# A Nanobody on a Mixed Greasy and Polar Surface

The surface covered here belongs to a DUF1883 domain-containing protein from *Enterobacter bugandensis*. It is mostly hydrophobic, built from a helix, neighboring strands and the loops between them, with an acidic residue and several serines among the nonpolar ones. The binder is a nanobody. Every structure and every verdict on binding below was computed; none was measured.

Target sequence: MDNVVAEKLFLKENDGVRVNSNDRCAIFLLNDFELNSFISALKRGMLTPVYQSTPVEVFSPSSEIWNVVICFQGAARKIRFNMERIESLD
Starting nanobody: QVQLQESGGGLVQPGGSLRLSCAASGSIFPIFTMGWYRQVPGKERELVATILFDGGTNFADSARGRFTISRGNAKNTVYLQMNNLKPEDTAVYYCWSRVLGPGQTQTWGQGTQVTVSS

Here is the predicted structure of the unmutated complex.
Amino acid sequence: MDNVVAEKLFLKENDGVRVNSNDRCAIFLLNDFELNSFISALKRGMLTPVYQSTPVEVFSPSSEIWNVVICFQGAARKIRFNMERIESLD
Amino acid sequence: QVQLQESGGGLVQPGGSLRLSCAASGSIFPIFTMGWYRQVPGKERELVATILFDGGTNFADSARGRFTISRGNAKNTVYLQMNNLKPEDTAVYYCWSRVLGPGQTQTWGQGTQVTVSS
């Protein structure tokens, strides 16, 4: 799957990730259990992410290692992106 | 727009059972994951159980074998059956959902207190 990238990242509760890109994307924080089902659904065409213009942000519900999954629409000829950590300050 | 309403918390003796319910409303997109987290004062929120749109389930080690999770047929409702409850299960339990829509939103309930005490 050329339009999907995944990276494991530890995120504290309420910390987040921001993605900037030249392509529209969707971001998911998925544990390993969710990741397998998610990838399977994508491969089978049972699931189509709803893409948004960047910046796109997601916030962690708990302190754990997450799979940060970025799904790109694929409209750009060459996808360029960066991923920034967001620290939550109460 | 998604709103989560929990119910079913309360006070129970060790060894007892409770069933938590959570109903989601306001979503026009499929809810990919529903589940439960819990939080003890002074500690971070931790996963208890999740259930996927296809029925697959996952449990924290502390819950495995004692808790079951199920999802209402065609409904945006999740249930957590908690059996053989222990004092260390005392916490505020939060319903949680992830929607595969614009913004990739996740939503929290307001929490329901579960207290396991003699």
């Amino acid at each position: 799957m050329d339009n999907v990238v995944a990276e494991k990242l530890f995120l504290k509760e309420n910390d987040g990730v921001r993605v900037n890109s030249n392509d529209r994307c969707a971001i998911f924080l998925l544990n390993d259990f969710e990741l397998n089902s998610f990838i399977s659904a994508l491969k089978r065409g049972m699931l189509t992410p709803v893409y948004q213009s960047t910046p796109v942000e997601v916030f962690s519900p708990s302190s754990e290692i997450w799979n940060v999954v970025i799904c790109f629409q694929g409209a750009a000829r060459k996808i360029r992106f960066n991923m920034e950590r967001i620290e939550s300050l109460d | 727009q998604v709103q989560l309403q929990e119910s079913g918390g309360g006070l129970v003796q060790p060894g007892g059972s409770l069933r938590l319910s959570c109903a989601a409303s306001g979503s026009i997109f499929p809810i990919f994951t529903m589940g439960w987290y819990r939080q003890v004062p002074g500690k971070e929120r931790e996963l208890v159980a999740t259930i996927l749109f296809d029925g697959g389930t996952n449990f924290a080690d502390s819950a495995r074998g004692r808790f079951t999770i199920s999802r209402g047929n065609a409904k945006n409702t999740v249930y957590l059956q908690m059996n053989n409850l222990k004092p260390e299960d005392t916490a505020v339990y939060y319903c949680w959902s992830r929607v595969l829509g614009p913004g990739q939103t996740q939503t929290w309930g307001q929490g329901t207190q579960v207290t396991v005490s003699s």

Residues are numbered sequentially along each chain, not by an antibody scheme. In the starting model, the binder's CDR1 residue Phe32 packs on target Phe38, and Thr33 hydrogen-bonds to target Glu34. From CDR2, Leu52 and Asn58 pack on target Phe33, while Asp54 hydrogen-bonds to target Ser37. CDR3 supplies Arg98, which forms a salt bridge with target Glu34, and Leu100, which sits among target Phe28, Phe38 and Leu47. Each mutant below is compared with the best design so far.

## 1. Phe32Pro + Pro102Glu + Gly103Leu

Binder Phe32 packs on target Phe38, Pro102 packs on target Val50, and Gly103 lightly grazes target Gln52. This triple mutant comes out behind in the prediction, so the starting design stays in place. The model gives no reliable placement for the three new residues, so their contacts cannot explain the loss, and it cannot be divided among them.

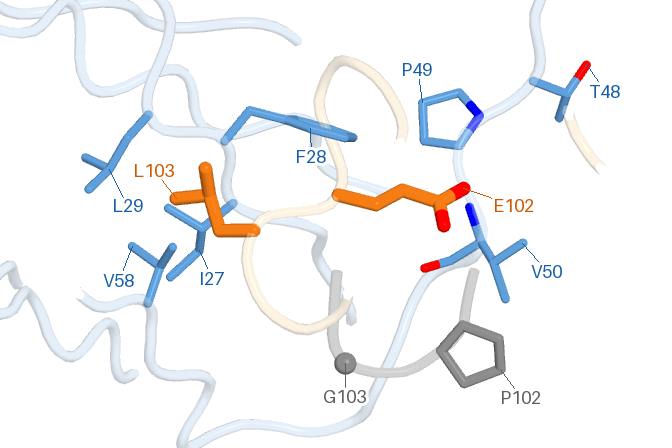
Pro102Glu and Gly103Leu laid onto the earlier design's pose, with old side chains gray, new ones orange and target residues, including Leu29, Val50 and Val58, blue. These views use one predicted model apiece and draw its polar contacts as dashes; the discussion ignores those that don't recur across predictions.

## 2. Pro102Ile

Pro102, in CDR3, packs on target Val50. With isoleucine there, the mutant scores level with the best design so far, which is kept. Ile102 still packs on Val50, and nearby Gln104 gains packing on target Val58. Both side chains are compact and nonpolar, which probably explains why the exchange matters so little.

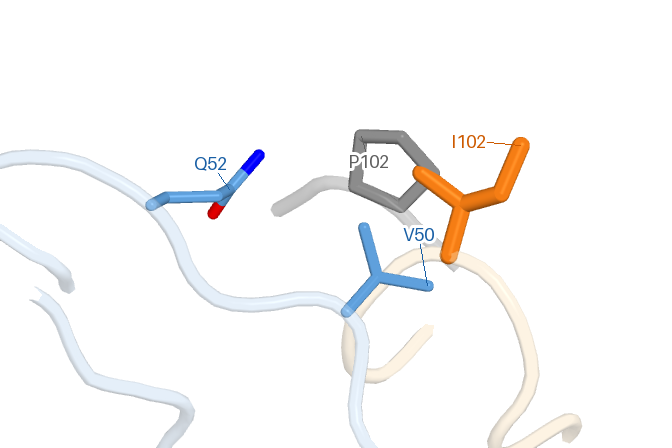
Pro102Ile beside target Val50 and Gln52.

## 3. Trp96Met

Trp96, at the start of CDR3, packs on target Pro61. Replacing it with methionine is expected to enhance affinity by a large margin, and the mutant becomes the best design so far. Met96 has no steady contact with the target. Elsewhere, Phe53 gains packing on target Ala41 and Gln104 loses its packing on target Phe28. These contacts do not explain so large a gain.

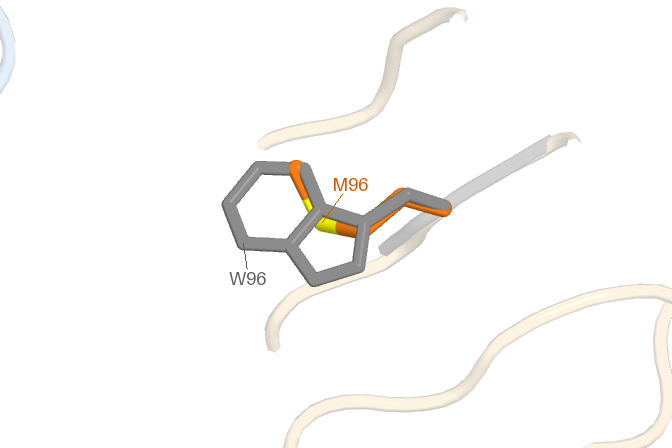
Trp96Met, with the old binder laid onto the new pose and no target residue close enough to be drawn.

## 4. Gln104Gly

In the current model, the side chain of Gln104 hydrogen-bonds to the backbone of target Leu29 and packs on Leu29 and Val58. The glycine mutant scores far below the best design so far, which is retained. Gly104 has no steady target contact, and Leu100 trades packing on target Leu30 for packing on Leu47. The likely reason is simple: glycine has no side chain with which to replace what glutamine did.

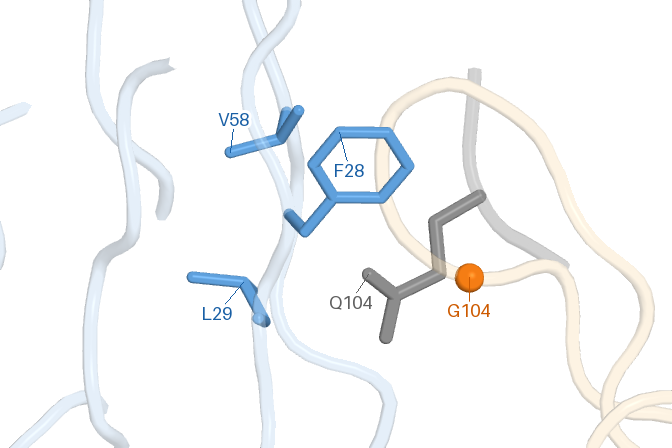
Gln104Gly near target Phe28, Leu29 and Val58.

## 5. Pro102Phe

This substitution returns to Pro102 and its packing on target Val50, now with a large aromatic side chain. The mutant is expected to reduce affinity and is not carried forward. Phe102 packs on both Val50 and Gln52, so the loss comes despite a broader contact. Perhaps the site has little tolerance for the added bulk, though the contacts alone do not show it.

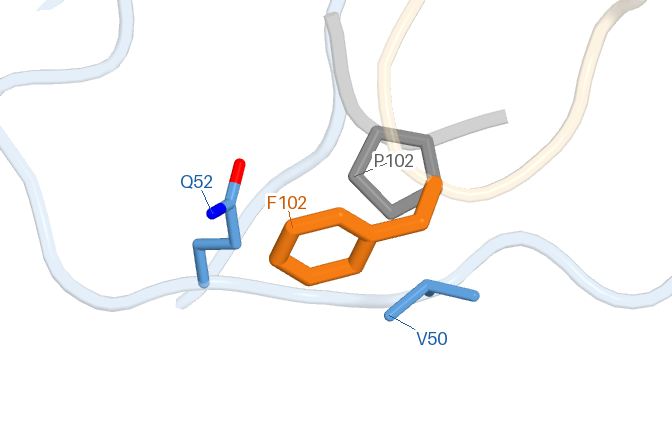
Pro102Phe beside target Val50 and Gln52.

## 6. Gln106Phe

Gln106, late in CDR3, packs on target Pro61. Its phenylalanine mutant comes out behind in the prediction, leaving the best design so far unchanged. Phe106 reaches target Leu29, Pro61 and Trp66; binder Tyr37 gains a hydrogen bond to target Glu64, and Trp108 packs on Pro61. In exchange, Phe53 loses Ala41, Leu100 loses Leu30 and Gln104 loses its packing on Leu29. The larger ring may gain its own contacts at its neighbors' expense.

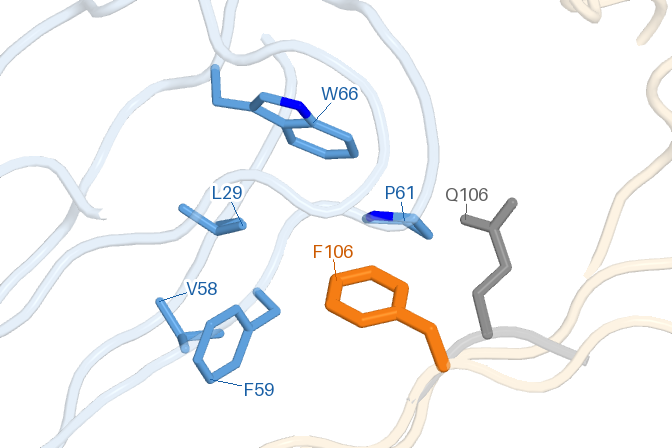
Gln106Phe among target Leu29, Val58, Phe59, Pro61 and Trp66.

## 7. Arg98Ser

Arg98 forms a salt bridge with target Glu34 and packs on Glu34 and Trp66. Serine in its place scores below the best design so far, and the arginine is kept. Ser98 has no steady target contact, and Leu100 loses its packing on target Leu30. Serine is short and uncharged, so the likely cost is the lost charge pairing with Glu34.

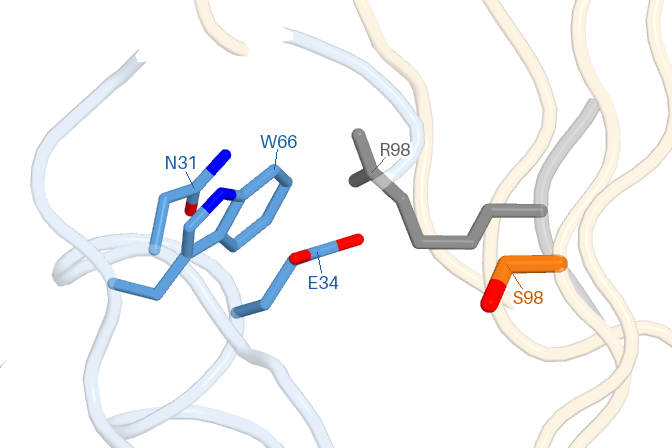
Arg98Ser near target Asn31, Glu34 and Trp66.

## 8. Gly103Pro

Gly103 has no steady contact with the target in the current model. The proline mutant comes out far ahead in the prediction and becomes the best design so far. Pro103 makes no steady contact either. Neighboring Pro102 gains packing on target Gln52, while Phe32 loses Ser37 and Leu100 loses Leu30. The contacts do not account for the gain; proline is stiffer than glycine, so a steadier loop is one possible, untested reason.

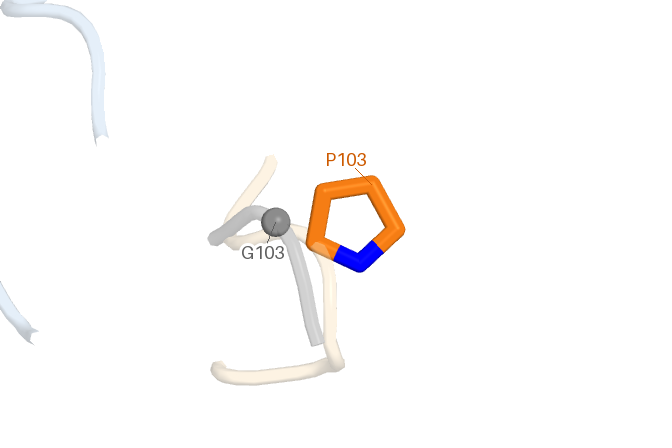
Gly103Pro, with no target residue close enough to be drawn.

## 9. Gln104Leu

Gln104 still hydrogen-bonds through its side chain to the backbone of target Leu29 and packs on Leu29 and Val58. Leucine, similar in size but nonpolar, is expected to reduce affinity, so the mutant is set aside. Leu104 keeps both packing contacts and adds Pro61. Phe32 also gains Ser37 and Leu100 gains Leu30, while Pro102 loses Gln52. The missing hydrogen bond, which leucine's side chain cannot form, is the likeliest cost.

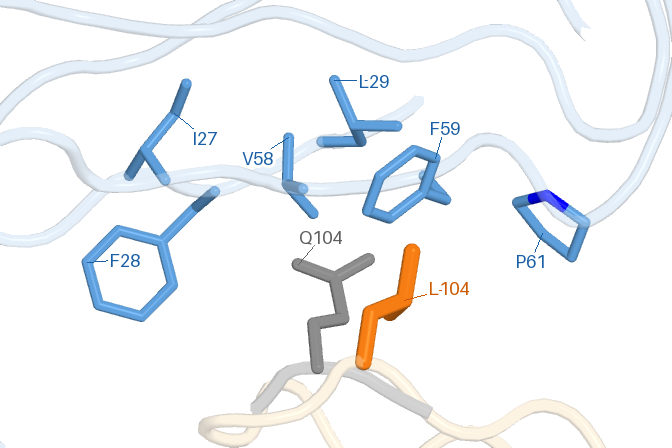
Gln104Leu among target Leu29, Val58, Phe59 and Pro61.

## 10. Gln104Phe

The same glutamine, with the same hydrogen bond and packing, is now exchanged for phenylalanine. This mutant falls far behind in the prediction, and Gln104 remains. Phe104 packs on target Leu29, Val58 and Pro61 but makes no hydrogen bond to Leu29. As with leucine, more nonpolar contact does not seem to make up for lost polarity.

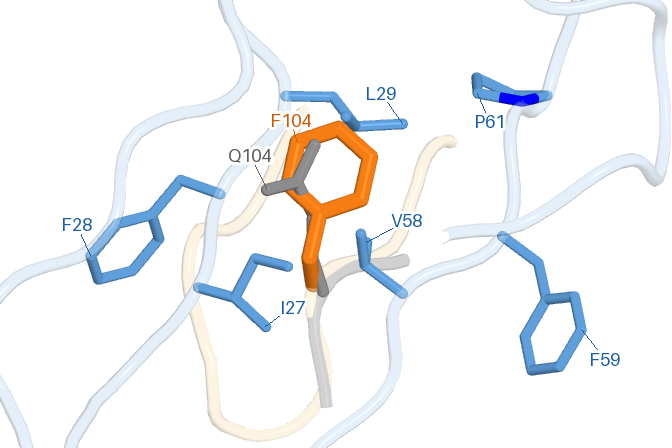
Gln104Phe among target Leu29, Val58, Phe59 and Pro61.

## 11. Phe29Tyr + Leu52Thr + Phe53Leu

Phe29 grazes target Val50, Leu52 packs on target Phe33 and Glu34, and Phe53 has no steady contact. The triple mutant scores above the best design so far and takes its place. Tyr29 still only grazes Val50. Thr52 packs on Phe33 and Ser37 and hydrogen-bonds to Ser37, while Leu53 lightly meets Met46 and Leu47. Phe32 and Asp54 also gain packing on Ser37, and Asp54 a hydrogen bond to Ser40. A polar residue facing the serines may help, but the three substitutions are not separated.

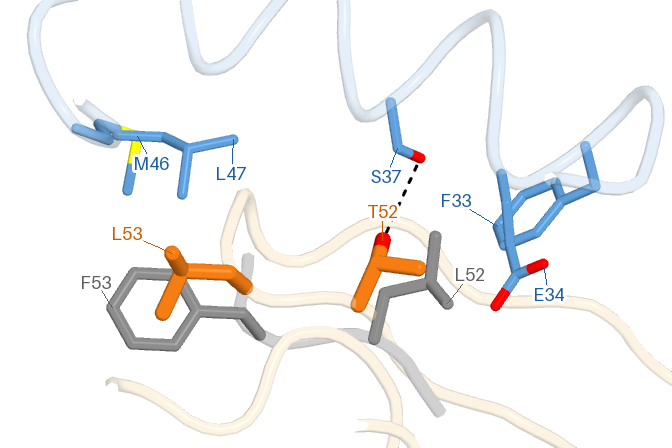
Leu52Thr and Phe53Leu near target Phe33, Glu34, Ser37, Met46 and Leu47.

## 12. Thr33Pro + Asp54Asn + Gly101Thr

Thr33 hydrogen-bonds to target Glu34. Asp54 hydrogen-bonds to Ser37 and Ser40, packs on Ser37, and uses its backbone to hydrogen-bond to Arg44. Gly101 grazes Val50. Together, the three substitutions are expected to reduce affinity sharply, and none is kept. Pro33 only packs on Glu34, Asn54 packs on Ser37 and Met46, and Thr101 has no steady contact. Arg98 also loses its packing on Glu34. Losing the hydrogen bond at position 33 may contribute, but the blame cannot be divided.

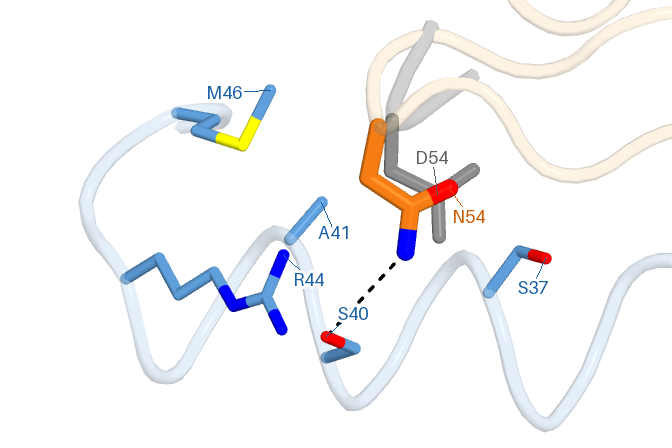
Asp54Asn near target Ser37, Ser40, Ala41, Arg44 and Met46.

## 13. Thr57Val

Thr57, in CDR2, only grazes target Phe33. The valine mutant is predicted to bind about equally well, and the best design so far is kept. Val57 grazes Phe33 just as threonine did. The two side chains are close in size, and the contact is slight, so a small effect is unsurprising.

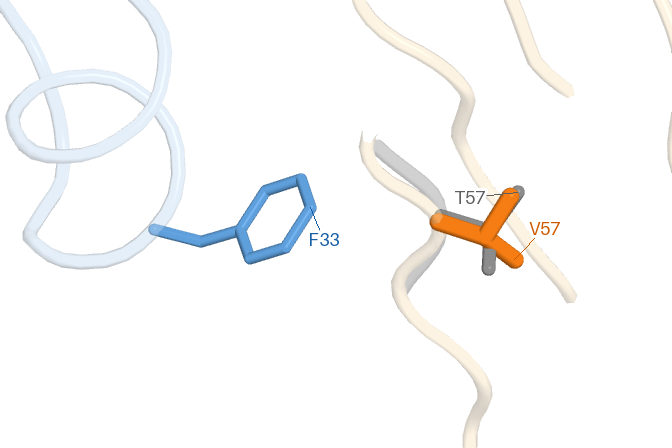
Thr57Val beside target Phe33.

## 14. Thr50Asp

Thr50 also grazes target Phe33. Putting a negative charge here leaves the predicted ranking essentially where it was, and threonine stays. Asp50 now packs on Phe33, yet this closer contact brings no clear benefit. The position appears to tolerate the change in charge.

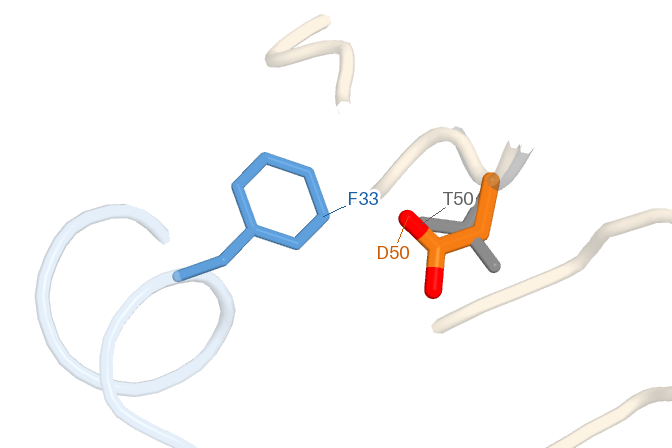
Thr50Asp beside target Phe33.

## 15. Pro102Gln

Pro102 packs on target Val50 and Gln52. Its glutamine mutant comes out behind in the prediction and is not adopted. Gln102 keeps Gln52 but exchanges Val50 for Ala26, while Leu100 gains packing on Leu30. A polar side chain is probably a poorer partner for this nonpolar patch than proline.

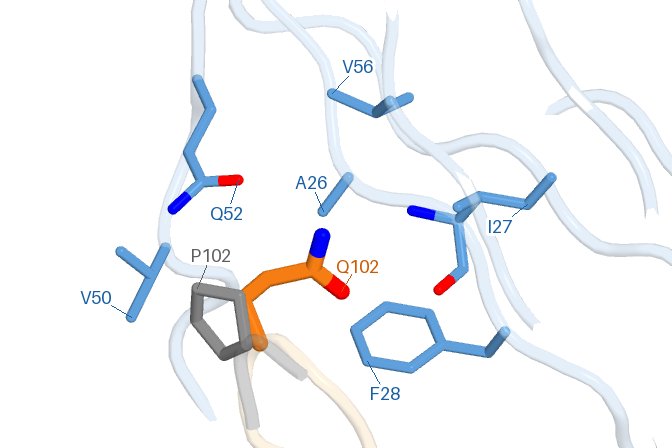
Pro102Gln near target Ala26, Phe28, Val50, Gln52 and Val56.

## 16. Gln106Arg

Gln106 packs on target Pro61. With arginine, the mutant scores below the best design so far, which again stands. Arg106 keeps that packing, and its side chain adds a hydrogen bond to the backbone of Pro61. The contacts therefore give no explanation for the loss.

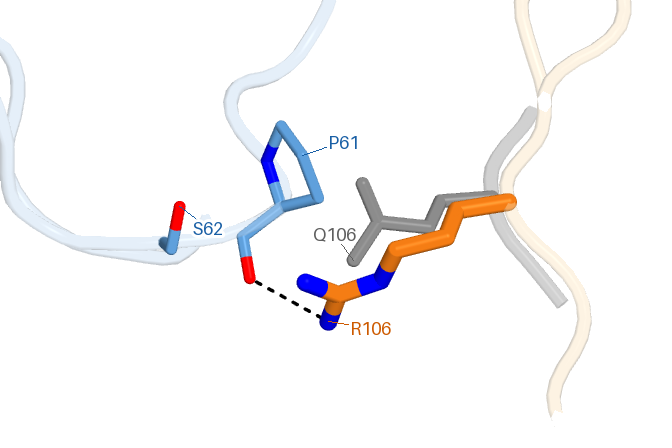
Gln106Arg beside target Pro61 and Ser62.

## 17. Thr33Ser + Thr50Phe + Leu100Val

Thr33 hydrogen-bonds to target Glu34, Thr50 grazes Phe33, and Leu100 packs on Phe28 and Phe38. The combined mutant comes out far behind in the prediction, and all three original residues remain. Ser33 keeps its hydrogen bond, and Phe50 packs on Phe33 and Glu34. Val100 keeps Phe28 but swaps Phe38 for Leu47, and Phe32 swaps Leu47 for Leu30. Valine's smaller size may weaken the core contact, but this trial does not isolate it.

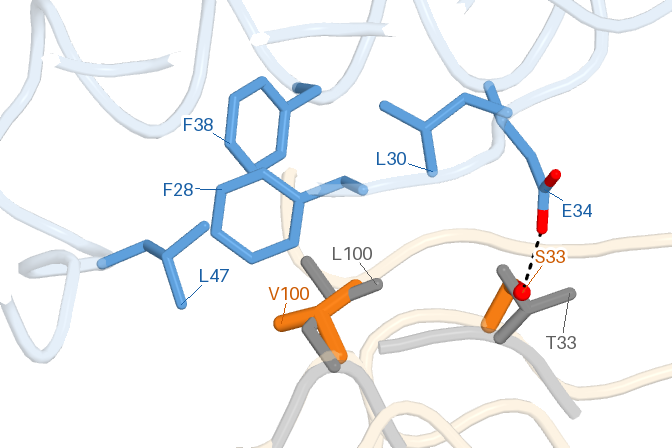
Thr33Ser and Leu100Val near target Phe28, Leu30, Glu34, Phe38 and Leu47.

## 18. Asp54Phe

Asp54 has hydrogen bonds to target Ser37 and Ser40, packing on Ser37, and a backbone hydrogen bond to Arg44. The phenylalanine mutant ranks about even with the best design so far, and aspartate is kept. Phe54 packs instead on Ala41, Met46 and Leu47. Thr33 and Thr52 gain packing on Glu34, while Thr52 loses Phe33. Nonpolar contacts seem to offset the lost polar ones.

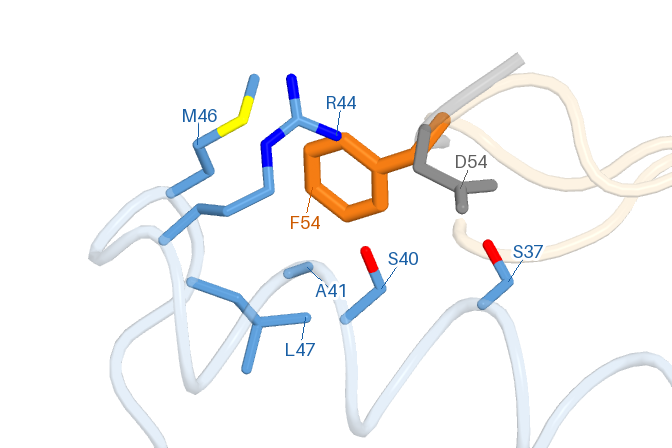
Asp54Phe among target Ser37, Ser40, Ala41, Arg44, Met46 and Leu47.

## The design that stands

The overall best is the mutant from trial 11. It carries Trp96Met, Gly103Pro, Phe29Tyr, Leu52Thr and Phe53Leu, and is predicted to bind far better than the starting design.

Final nanobody: QVQLQESGGGLVQPGGSLRLSCAASGSIYPIFTMGWYRQVPGKERELVATITLDGGTNFADSARGRFTISRGNAKNTVYLQMNNLKPEDTAVYYCMSRVLGPPQTQTWGQGTQVTVSS

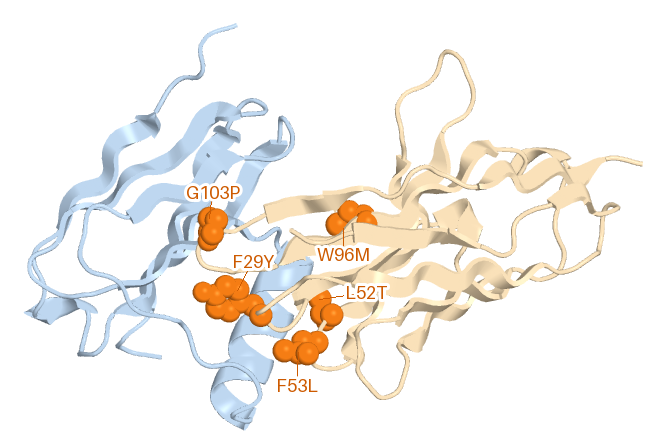
The whole final complex, with the target pale blue, the binder pale orange and the side chains that differ from the start shown as orange spheres.

## What this target wants from a binder

The predictions favor a CDR3 that mixes polar and nonpolar residues. Position 104 wants glutamine: its side chain hydrogen-bonds to the backbone of target Leu29, and glycine, leucine and phenylalanine all fare worse. Position 98 wants arginine, opposite target Glu34; serine loses that pairing. Position 106 favors glutamine over phenylalanine or arginine, even though both keep contact with Pro61.

Position 102, against target Val50, suits a compact nonpolar residue. Proline and isoleucine rank alike, while phenylalanine and glutamine fall behind. Methionine at 96 and proline at 103 bring large predicted gains without steady contacts of their own, a reminder that contacts do not tell the whole story.

In CDR2, threonine at 52 suits the neighborhood of target Phe33 and Ser37, though its benefit is not separated from that of Tyr29 and Leu53. Position 54 accepts aspartate or phenylalanine, while positions 50 and 57 tolerate the single substitutions tried. Phe32, Thr33 and Leu100 make central contacts, but they were changed only in combinations, so their individual worth remains open.

What to avoid, on these predictions, is giving up the polar side chain at 104 or the charge at 98 for the sake of more nonpolar contact, and placing a bulky aromatic or a polar residue at 102.